Target, a DUF2218 domain-containing protein from Roseobacteraceae: MRADTTAQGVADTKMASRYLQQLCKHWSHKAETAFDAEKGTIVFESGESVSLKAAFDQLHVEVTTKDSAGLDPFCKVVAEHLERFGFREDFSVTWQTV

Starting antibody Fv: VH: QVQLQESGPGLVKPSETLSLTCTVSGGSISSSLSDWGWIRQPPGKGLEWIGSIESMGFAQYNPSLKSRVTISVDTSKNQFSLKMNSMTAADTAVYYCARSGSKRKKENRRLLFGTLVYWGQGTLVTVSS VL: QSALTQPPSVSGAPGQRVAISCTGSSADVEDGDYIHWYQQLPRTAPKLLIYGNSNRASGVPDRFSGSQSGTSASLVITGLQPEDEADYFCQSYDIDDERYVFGTGTKVTVL

Co-folded model of the target and the binder:
């Protein structure tokens, strides 16, 4: 059981910038977004946020929720969206203990 | 096993709003990342995707229909719904609800993403004066 | 916008081979979007037949096969059976626009 409201994830990929931009575009009409090829932020009015950074061989993801009960469900949503975009490769998000 | 069933009126007057509900059993709308979609087929014609919605309530719509379509989800009833405004005779069709493939396995990179695996039996909606 | 074009009909005698083409724009097929195939028997909902260009769905006989080359995909039925008489649709998922795109449909007639 998590007691925090922030989680960090990493996925190995050479397509990090593509998936970052796809996620930001996907939610751009439902959330406040700002992004370029290397970094992105998504902020929902309900309190959830996502921060993404594209490295050469990795995508870095940080998820923040309003309360700890919502953290794991939202992490799953974010990871599953990214993995859907990366369906052509063996791509998954690994979450780290904070 | 997941099953889907459409419900709603079979007859709608021109200019009125169609309201359809898809009831999901054998699985939960909230338990996985899946698209929950509406597809229609005019009699003797092809399939047209109307739109789909994911469990968080984010919907995507066919651009040709977007101005008059709303799809919503009610996770407490395990249902998702279609509303389509300003119906005309051209909207007469069989309406299907469907769910995308949600399974992801490492050994199968040609995943079920972007497929429609589970379909309701369909409901005929006639638009008539 | 993107469309997937299929021949309106094909026919064959029992035991013969029929092929159904599915031709898309370069954006749908050349971007590596998979083509999926559905069988629709009379008065029934479509049923997933082939996914990811060439993978048979559960329970689909191996006389059904799919392939993709360039901007075109193909569904082949060998050993045609009377119960194969149905409508067949190809479909792609446009990952960039997040849209399901169906082909125009092909009626298969068994002579």
């Amino acid at each position: 059981m998590r007691a925090d409201t922030t989680a960090q994830g990493v996925a190995d990929t050479k397509m990090a910038s593509r998936y970052l931009q796809q996620l930001c575009k996907h939610w751009s009409h439902k959330a406040e977004t700002a992004f370029d090829a290397e970094k992105g932020t998504i902020v929902f009015e309900s309190g959830e946020s996502v921060s993404l950074k594209a490295a050469f061989d990795q995508l870095h993801v940080e998820v923040t929720t309003k309360d700890s009960a919502g953290l794991d469900p939202f992490c799953k949503v974010v990871a599953e969206h990214l993995e859907r975009f990366g369906f052509r490769e063996d791509f998954s998000v690994t979450w780290q203990t904070v | 096993q997941v099953q889907l069933q459409e419900s709603g009126p079979g007859l709608v007057k021109p200019s009125e709003t169609l309201s359809l509900t898809c009831t999901v059993s054998g699985g939960s709308i909230s338990s996985s990342l899946s698209d929950w979609g509406w597809i229609r087929q005019p009699p003797g014609k092809g399939l047209e995707w109307i739109g789909s919605i994911e469990s968080m309530g984010f919907a995507q719509y066919n651009p040709s229909l977007k101005s008059r379509v709303t799809i919503s989800v009610d996770t407490s009833k395990n249902q998702f719904s279609l509303k389509m405004n300003s119906m005309t005779a051209a909207d007469t069709a069989v309406y299907y609800c469907a769910r995308s493939g949600s399974k992801r396995k490492k050994e199968n990179r040609r995943l079920l993403f972007g497929t429609l695996v589970y379909w309701g039996q369909g409901t005929l909606v006639t638009v008539s004066s | 916008q993107s469309a997937l074009t299929q021949p309106p009909s094909v026919s064959g005698a029992p035991g013969q081979r029929v092929a159904i083409s599915c031709t898309g724009s370069s954006a749908d097929v050349e971007d590596g979007d998979y083509i999926h195939w559905y069988q629709q028997l009379p008065r029934t909902a479509p049923k997933l037949l082939i996914y990811g260009n060439s993978n048979r769905a559960s329970g689909v006989p191996d006389r059904f096969s799919g392939s993709q080359s360039g901007t075109s995909a193909s569904l082949v039925i060998t050993g045609l059976q009377p119960e194969d008489e149905a409508d067949y649709f190809c479909q792609s998922y446009d990952i960039d626009d997040e849209r399901y795109v169906f082909g125009t449909g092909t009626k298969v007639t068994v002579l």

The site is mostly helical, including Q22, H26, W27 and much of K76 to F85, with F44 on a strand and K30 and F87 to F91 in loops. At the start, VH D35 and VL D33 form salt bridges with R84 and R88, while VH F113 and VL Y34 lie against F87. Binder residues are marked VH or VL, unmarked residues are the target's, and numbering is sequential along each chain.

All structures and changes in binding here are computed, not measured.

## Mutant 1

VH F58→W is predicted to be advantageous and is kept. In CDR-H2, phenylalanine rests on W27, K30 and F44. Tryptophan holds the first two and trades F44 for V77 and H81, so its larger ring probably spans this patch better. VH E54 also gains a salt bridge with R84.

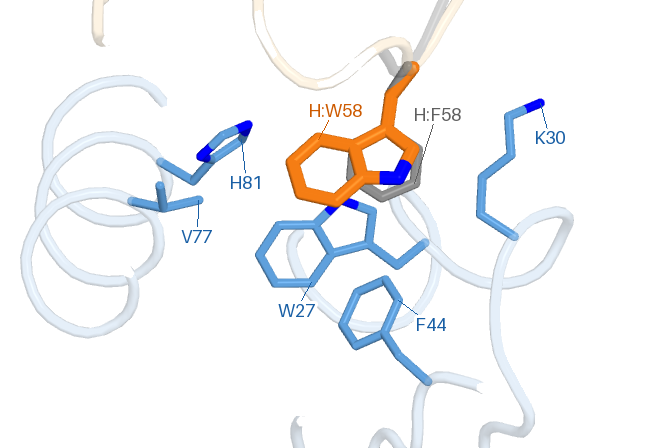
VH F58→W among target W27, K30, F44, V77 and H81, with the old side chain gray, the new one orange and target residues blue. These views use one predicted model apiece and draw its polar contacts as dashes; the text counts only contacts that most of the models share.

## Mutant 2

VL E30→R + VL D31→E is predicted to be tolerated, ranking level with the best design so far, and is not kept. Neither new CDR-L1 side chain holds a steady contact, and of the old pair only VL D31 grazes R88. That may explain why even a charge reversal passes here.

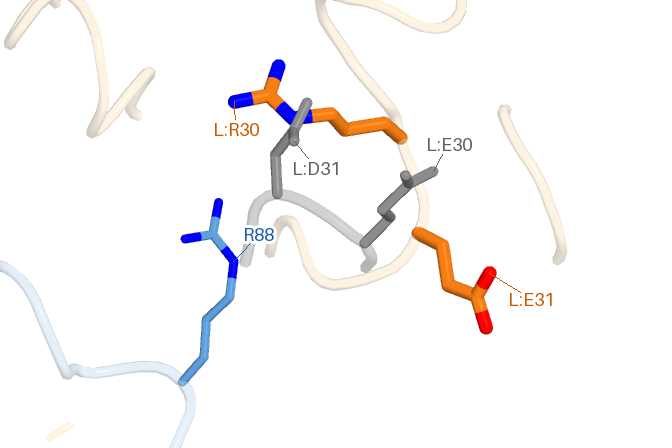
VL E30→R + VL D31→E near target R88, with the old binder laid onto the new pose.

## Mutant 3

Predicted affinity is higher with VH S34→R + VH F113→I, and both are carried forward. VH position 34 has no steady contact before or after. In CDR-H3, isoleucine keeps the phenylalanine's packing on F87 but not on R84, while VH L33 packs more firmly on H81. These shifts do not clearly explain the gain.

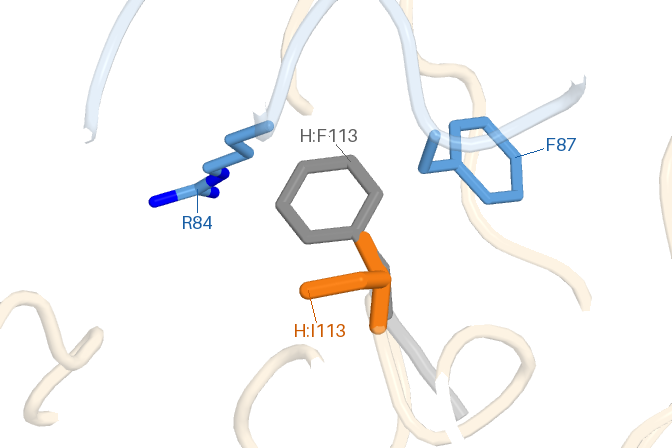
VH F113→I beside target R84 and F87.

## Mutant 4

VH L33→V + VL E98→D is predicted to be severely damaging and is dropped. The complex can no longer be modelled with confidence. In the best design so far, VH L33 lies across E80, H81 and R84, and VL E98 hydrogen-bonds to H26. Both replacements are one carbon shorter, so lost reach at either position is a plausible cause.

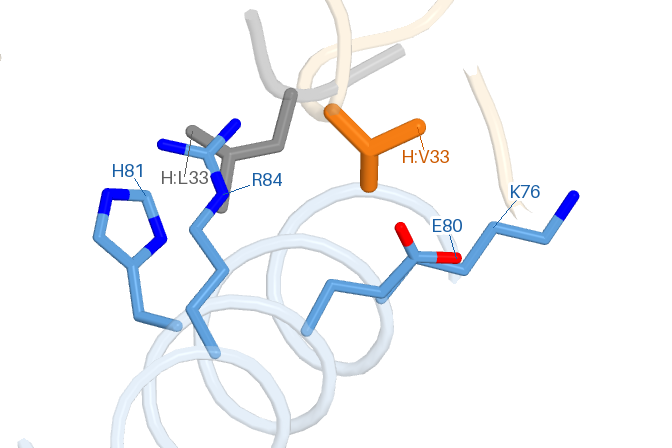
VH L33→V with target K76, E80, H81 and R84.

## Mutant 5

With VL D33→E + VL Y34→H, predicted affinity is lower, and the pair is discarded. The new side chains preserve the salt bridge to R88 and the packing on F87, respectively, but VH K103 loses a hydrogen bond to the E83 backbone. Histidine, smaller and more polar than tyrosine, may cover F87 less well.

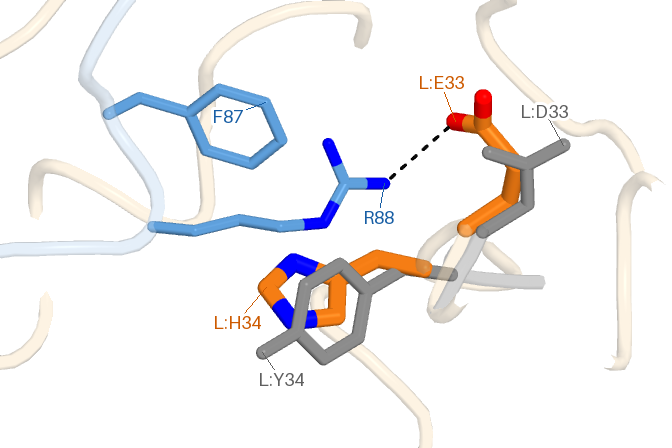
VL D33→E + VL Y34→H facing target F87 and R88.

## Mutant 6

VH S32→R + VH D35→E + VL Y34→F is predicted to be damaging and is set aside. Where serine only brushes K76 and E80, arginine packs on both and forms a salt bridge with E80. The other two substitutions retain their contacts with R84 and F87. However, VH L33 comes away from H81 and R84, suggesting that the new salt bridge does not make up for lost packing.

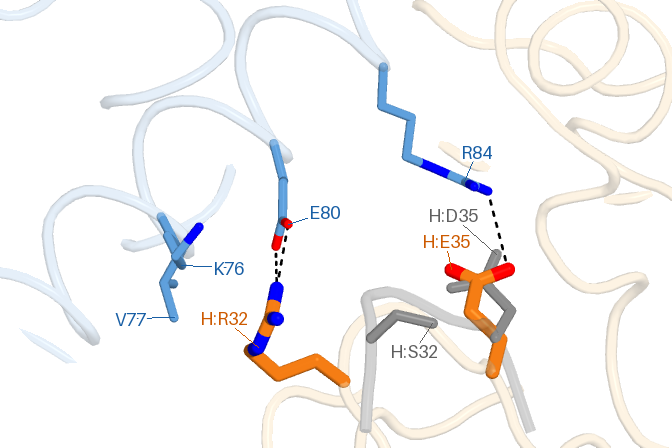
VH S32→R and VH D35→E with target K76, V77, E80 and R84.

## Mutant 7

VL I95→E gives a far lower predicted affinity, with no reliable binding pose, and is rejected. This CDR-L3 isoleucine packs on F85 and F87, and its backbone hydrogen-bonds to Q22. Glutamate probably gives up that hydrophobic packing without placing its charge anywhere useful.

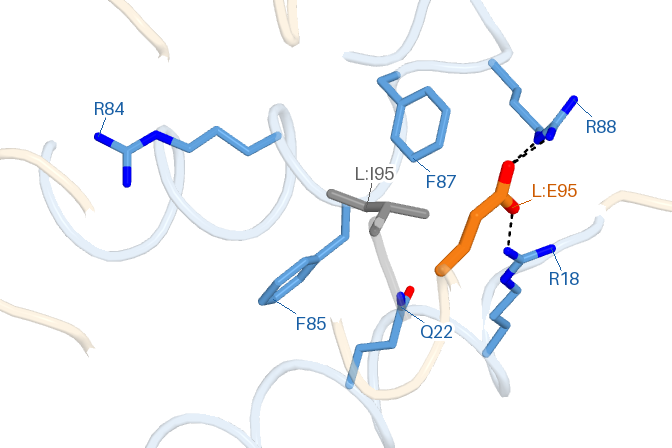
VL I95→E among target R18, Q22, R84, F85, F87 and R88.

## Mutant 8

VL D31→E + VL I95→D is predicted to be advantageous and becomes the best design so far. VL position 31 merely loses its faint contact with R88. The new aspartate leaves F85 but stays on F87, hydrogen-bonds to Q22 and forms salt bridges with both R18 and R88. VL E98 now packs on F85, and VL D97 pairs with K25. An acid can evidently fit here, perhaps only if it is short enough to sit between the arginines.

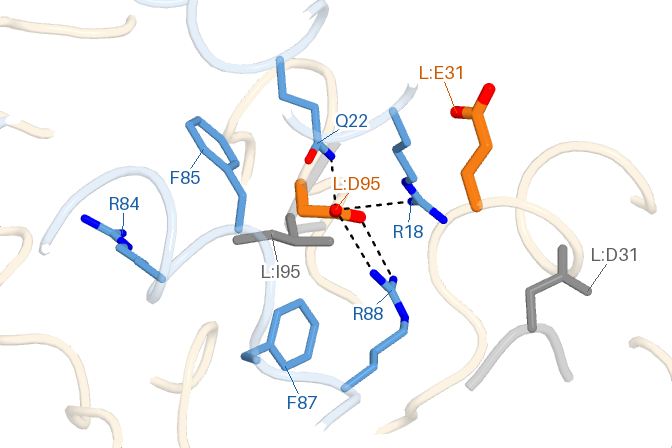
VL D31→E + VL I95→D with target R18, Q22, R84, F85, F87 and R88.

## Mutant 9

Predicted affinity is lower for VH K106→P + VL E30→R + VL D95→I, so none is kept. The restored isoleucine exchanges two salt bridges for packing on R84 and F85, and VL R30 sits near R18, where repulsion is likely. VH position 106 has no steady contact either way, although proline could constrain CDR-H3. The three effects cannot be separated.

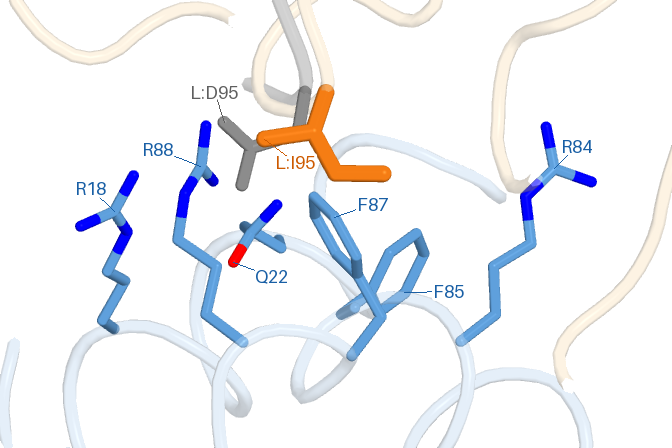
VL D95→I beside target R18, Q22, R84, F85, F87 and R88.

## Mutant 10

VH W58→F + VH T115→Y is predicted to be tolerated, with no clear gain, and is not adopted. Tryptophan by now covers W27, K30, F44, V77 and H81, whereas phenylalanine reaches only the first two. Neither residue at VH position 115 engages the target. New CDR-H3 contacts, including a salt bridge from VH R104 to E83, may offset the smaller ring.

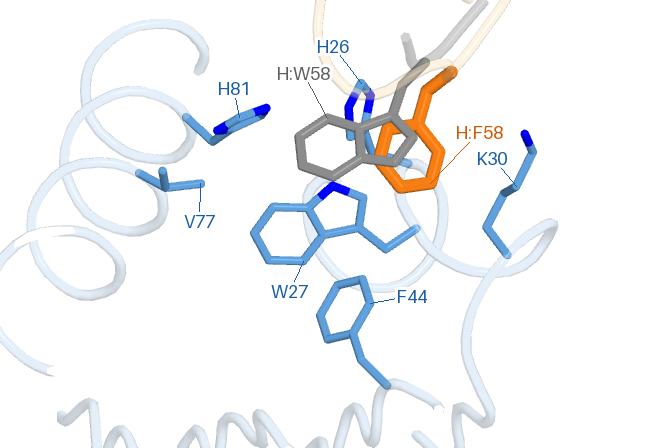
VH W58→F against target H26, W27, K30, F44, V77 and H81.

## Mutant 11

VH W58→V + VH R110→I is predicted to be damaging, and the best design so far stands. Valine touches only H26 and K30, vacating most of the tryptophan's patch. VH R110 packs on F87 and E89 and hydrogen-bonds to the F87 backbone, and isoleucine replaces none of this. Either loss could account for the drop.

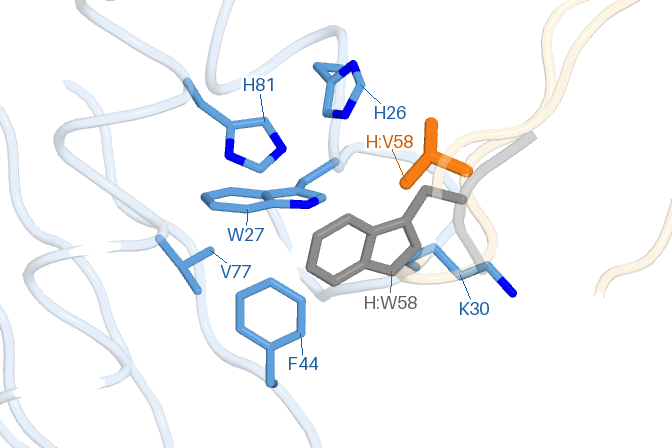
VH W58→V with target H26, W27, K30, F44, V77 and H81.

## Mutant 12

For VH N108→S + VH L112→I + VL D95→I, predicted affinity is higher, and all three are kept. The CDR-H3 substitutions add only a glancing contact from serine to D90. VL I95 again trades the salt bridges for packing across R84, F85 and F87, while the backbones of VH S31 and VH L33 gain hydrogen bonds to K76 and E80. The same reversion appears in mutant 9, so the accompanying substitutions seem to matter.

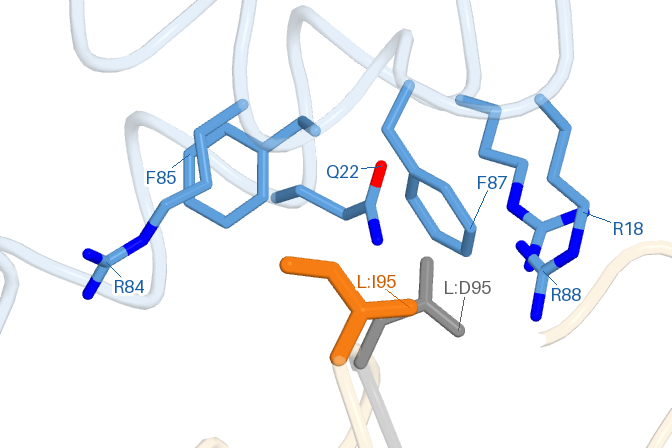
VL D95→I among target R18, Q22, R84, F85, F87 and R88.

## Mutant 13

VH S31→A + VH M56→E is predicted to be damaging and is dropped. The backbone hydrogen bond from VH position 31 to K76 disappears, and VH L111 leaves F87. The methionine has no steady contact, and glutamate just brushes V77, a nonpolar neighbor that offers its charge no partner.

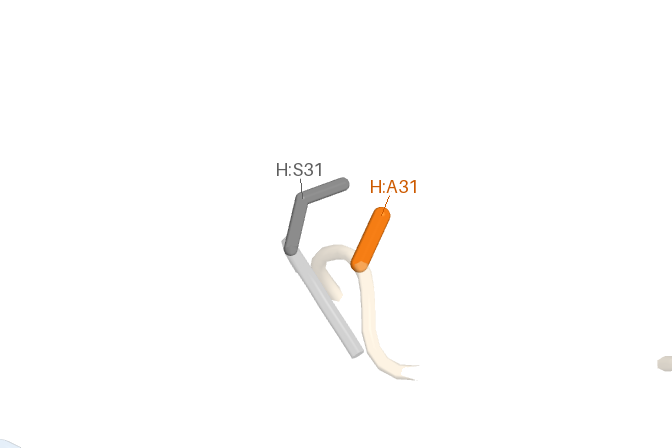
VH S31→A, with no target residue close enough to be drawn.

## Mutant 14

Predicted affinity is lower with VH S32→G + VH W58→F, which is not carried forward. Phenylalanine keeps W27, K30 and F44 but misses V77 and H81. Glycine may loosen CDR-H1, where VH S31 loses its bond to K76. Since phenylalanine is tolerated in mutant 10, the ring alone may not be responsible.

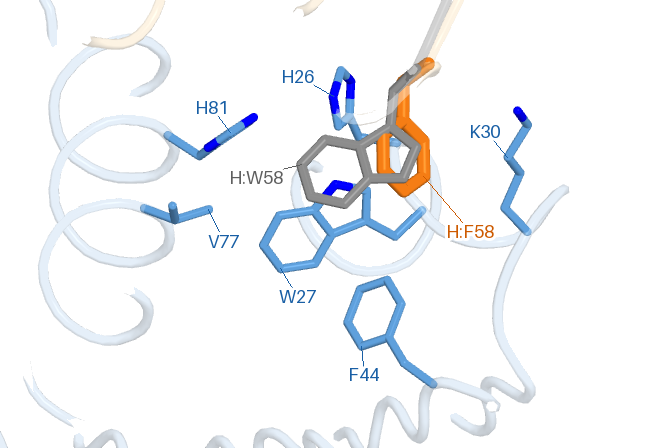
VH W58→F beside target H26, W27, K30, F44, V77 and H81.

## Mutant 15

VH I113→L + VL E30→R is predicted to be strongly damaging and is rejected. Leucine packs on R84 and F87, as isoleucine now does. VL E30, unlike in mutant 2, has a salt bridge with R88 to lose, and arginine puts a positive charge near both R18 and R88. That reversal is the likelier cause.

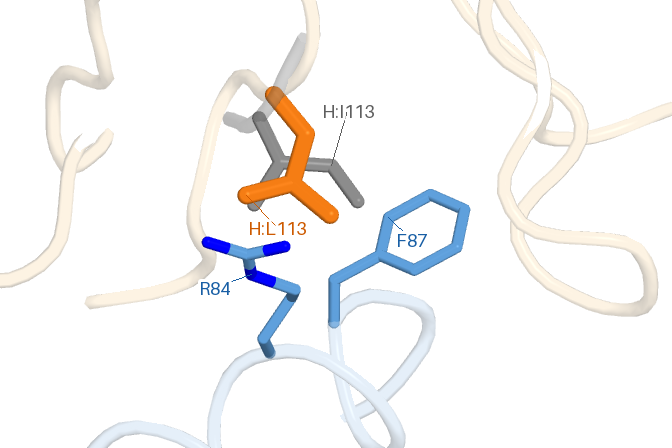
VH I113→L next to target R84 and F87.

## Final design

Mutant 12 is the best overall, with a confidently modelled interface and a predicted affinity far higher than at the start. It carries VH S34→R + VH F58→W + VH N108→S + VH L112→I + VH F113→I + VL D31→E.

Final sequences: VH: QVQLQESGPGLVKPSETLSLTCTVSGGSISSSLRDWGWIRQPPGKGLEWIGSIESMGWAQYNPSLKSRVTISVDTSKNQFSLKMNSMTAADTAVYYCARSGSKRKKESRRLIIGTLVYWGQGTLVTVSS VL: QSALTQPPSVSGAPGQRVAISCTGSSADVEEGDYIHWYQQLPRTAPKLLIYGNSNRASGVPDRFSGSQSGTSASLVITGLQPEDEADYFCQSYDIDDERYVFGTGTKVTVL

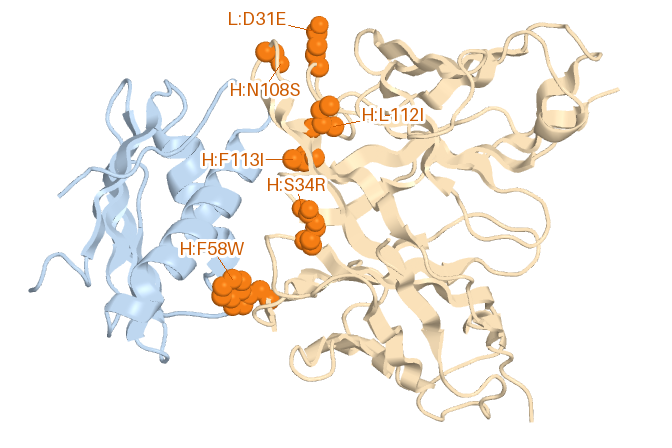
The whole final complex, with the target pale blue, the binder pale orange and side chains that differ from the start as orange spheres.

## What the target wants

The predictions favor a large aromatic at VH position 58, preferably tryptophan, to span W27, K30, F44, V77 and H81. They also favor hydrophobic packing along E80 to F87, supplied by VH L33, VH L111, VH I113, VL Y34 and VL I95. Aspartate is a workable alternative at VL position 95.

Charges around this core are complementary. The target's arginines take acids: VH D35 for R84, VL E30 and VL D33 for R88, and VL D96 for R18. In CDR-H3, VH R104 and VH R109 pair with E83 and D90, and VH R110 bonds to the loop backbone. VH E54 and VL E98 hydrogen-bond to H26.

The clearest things to avoid are glutamate at VL position 95 and positive charge near R18 and R88. On the evidence of combined substitutions, the predictions also disfavor shortening VH L33 or VL E98, placing a small residue at VH position 58, and replacing VH R110 with a nonpolar side chain.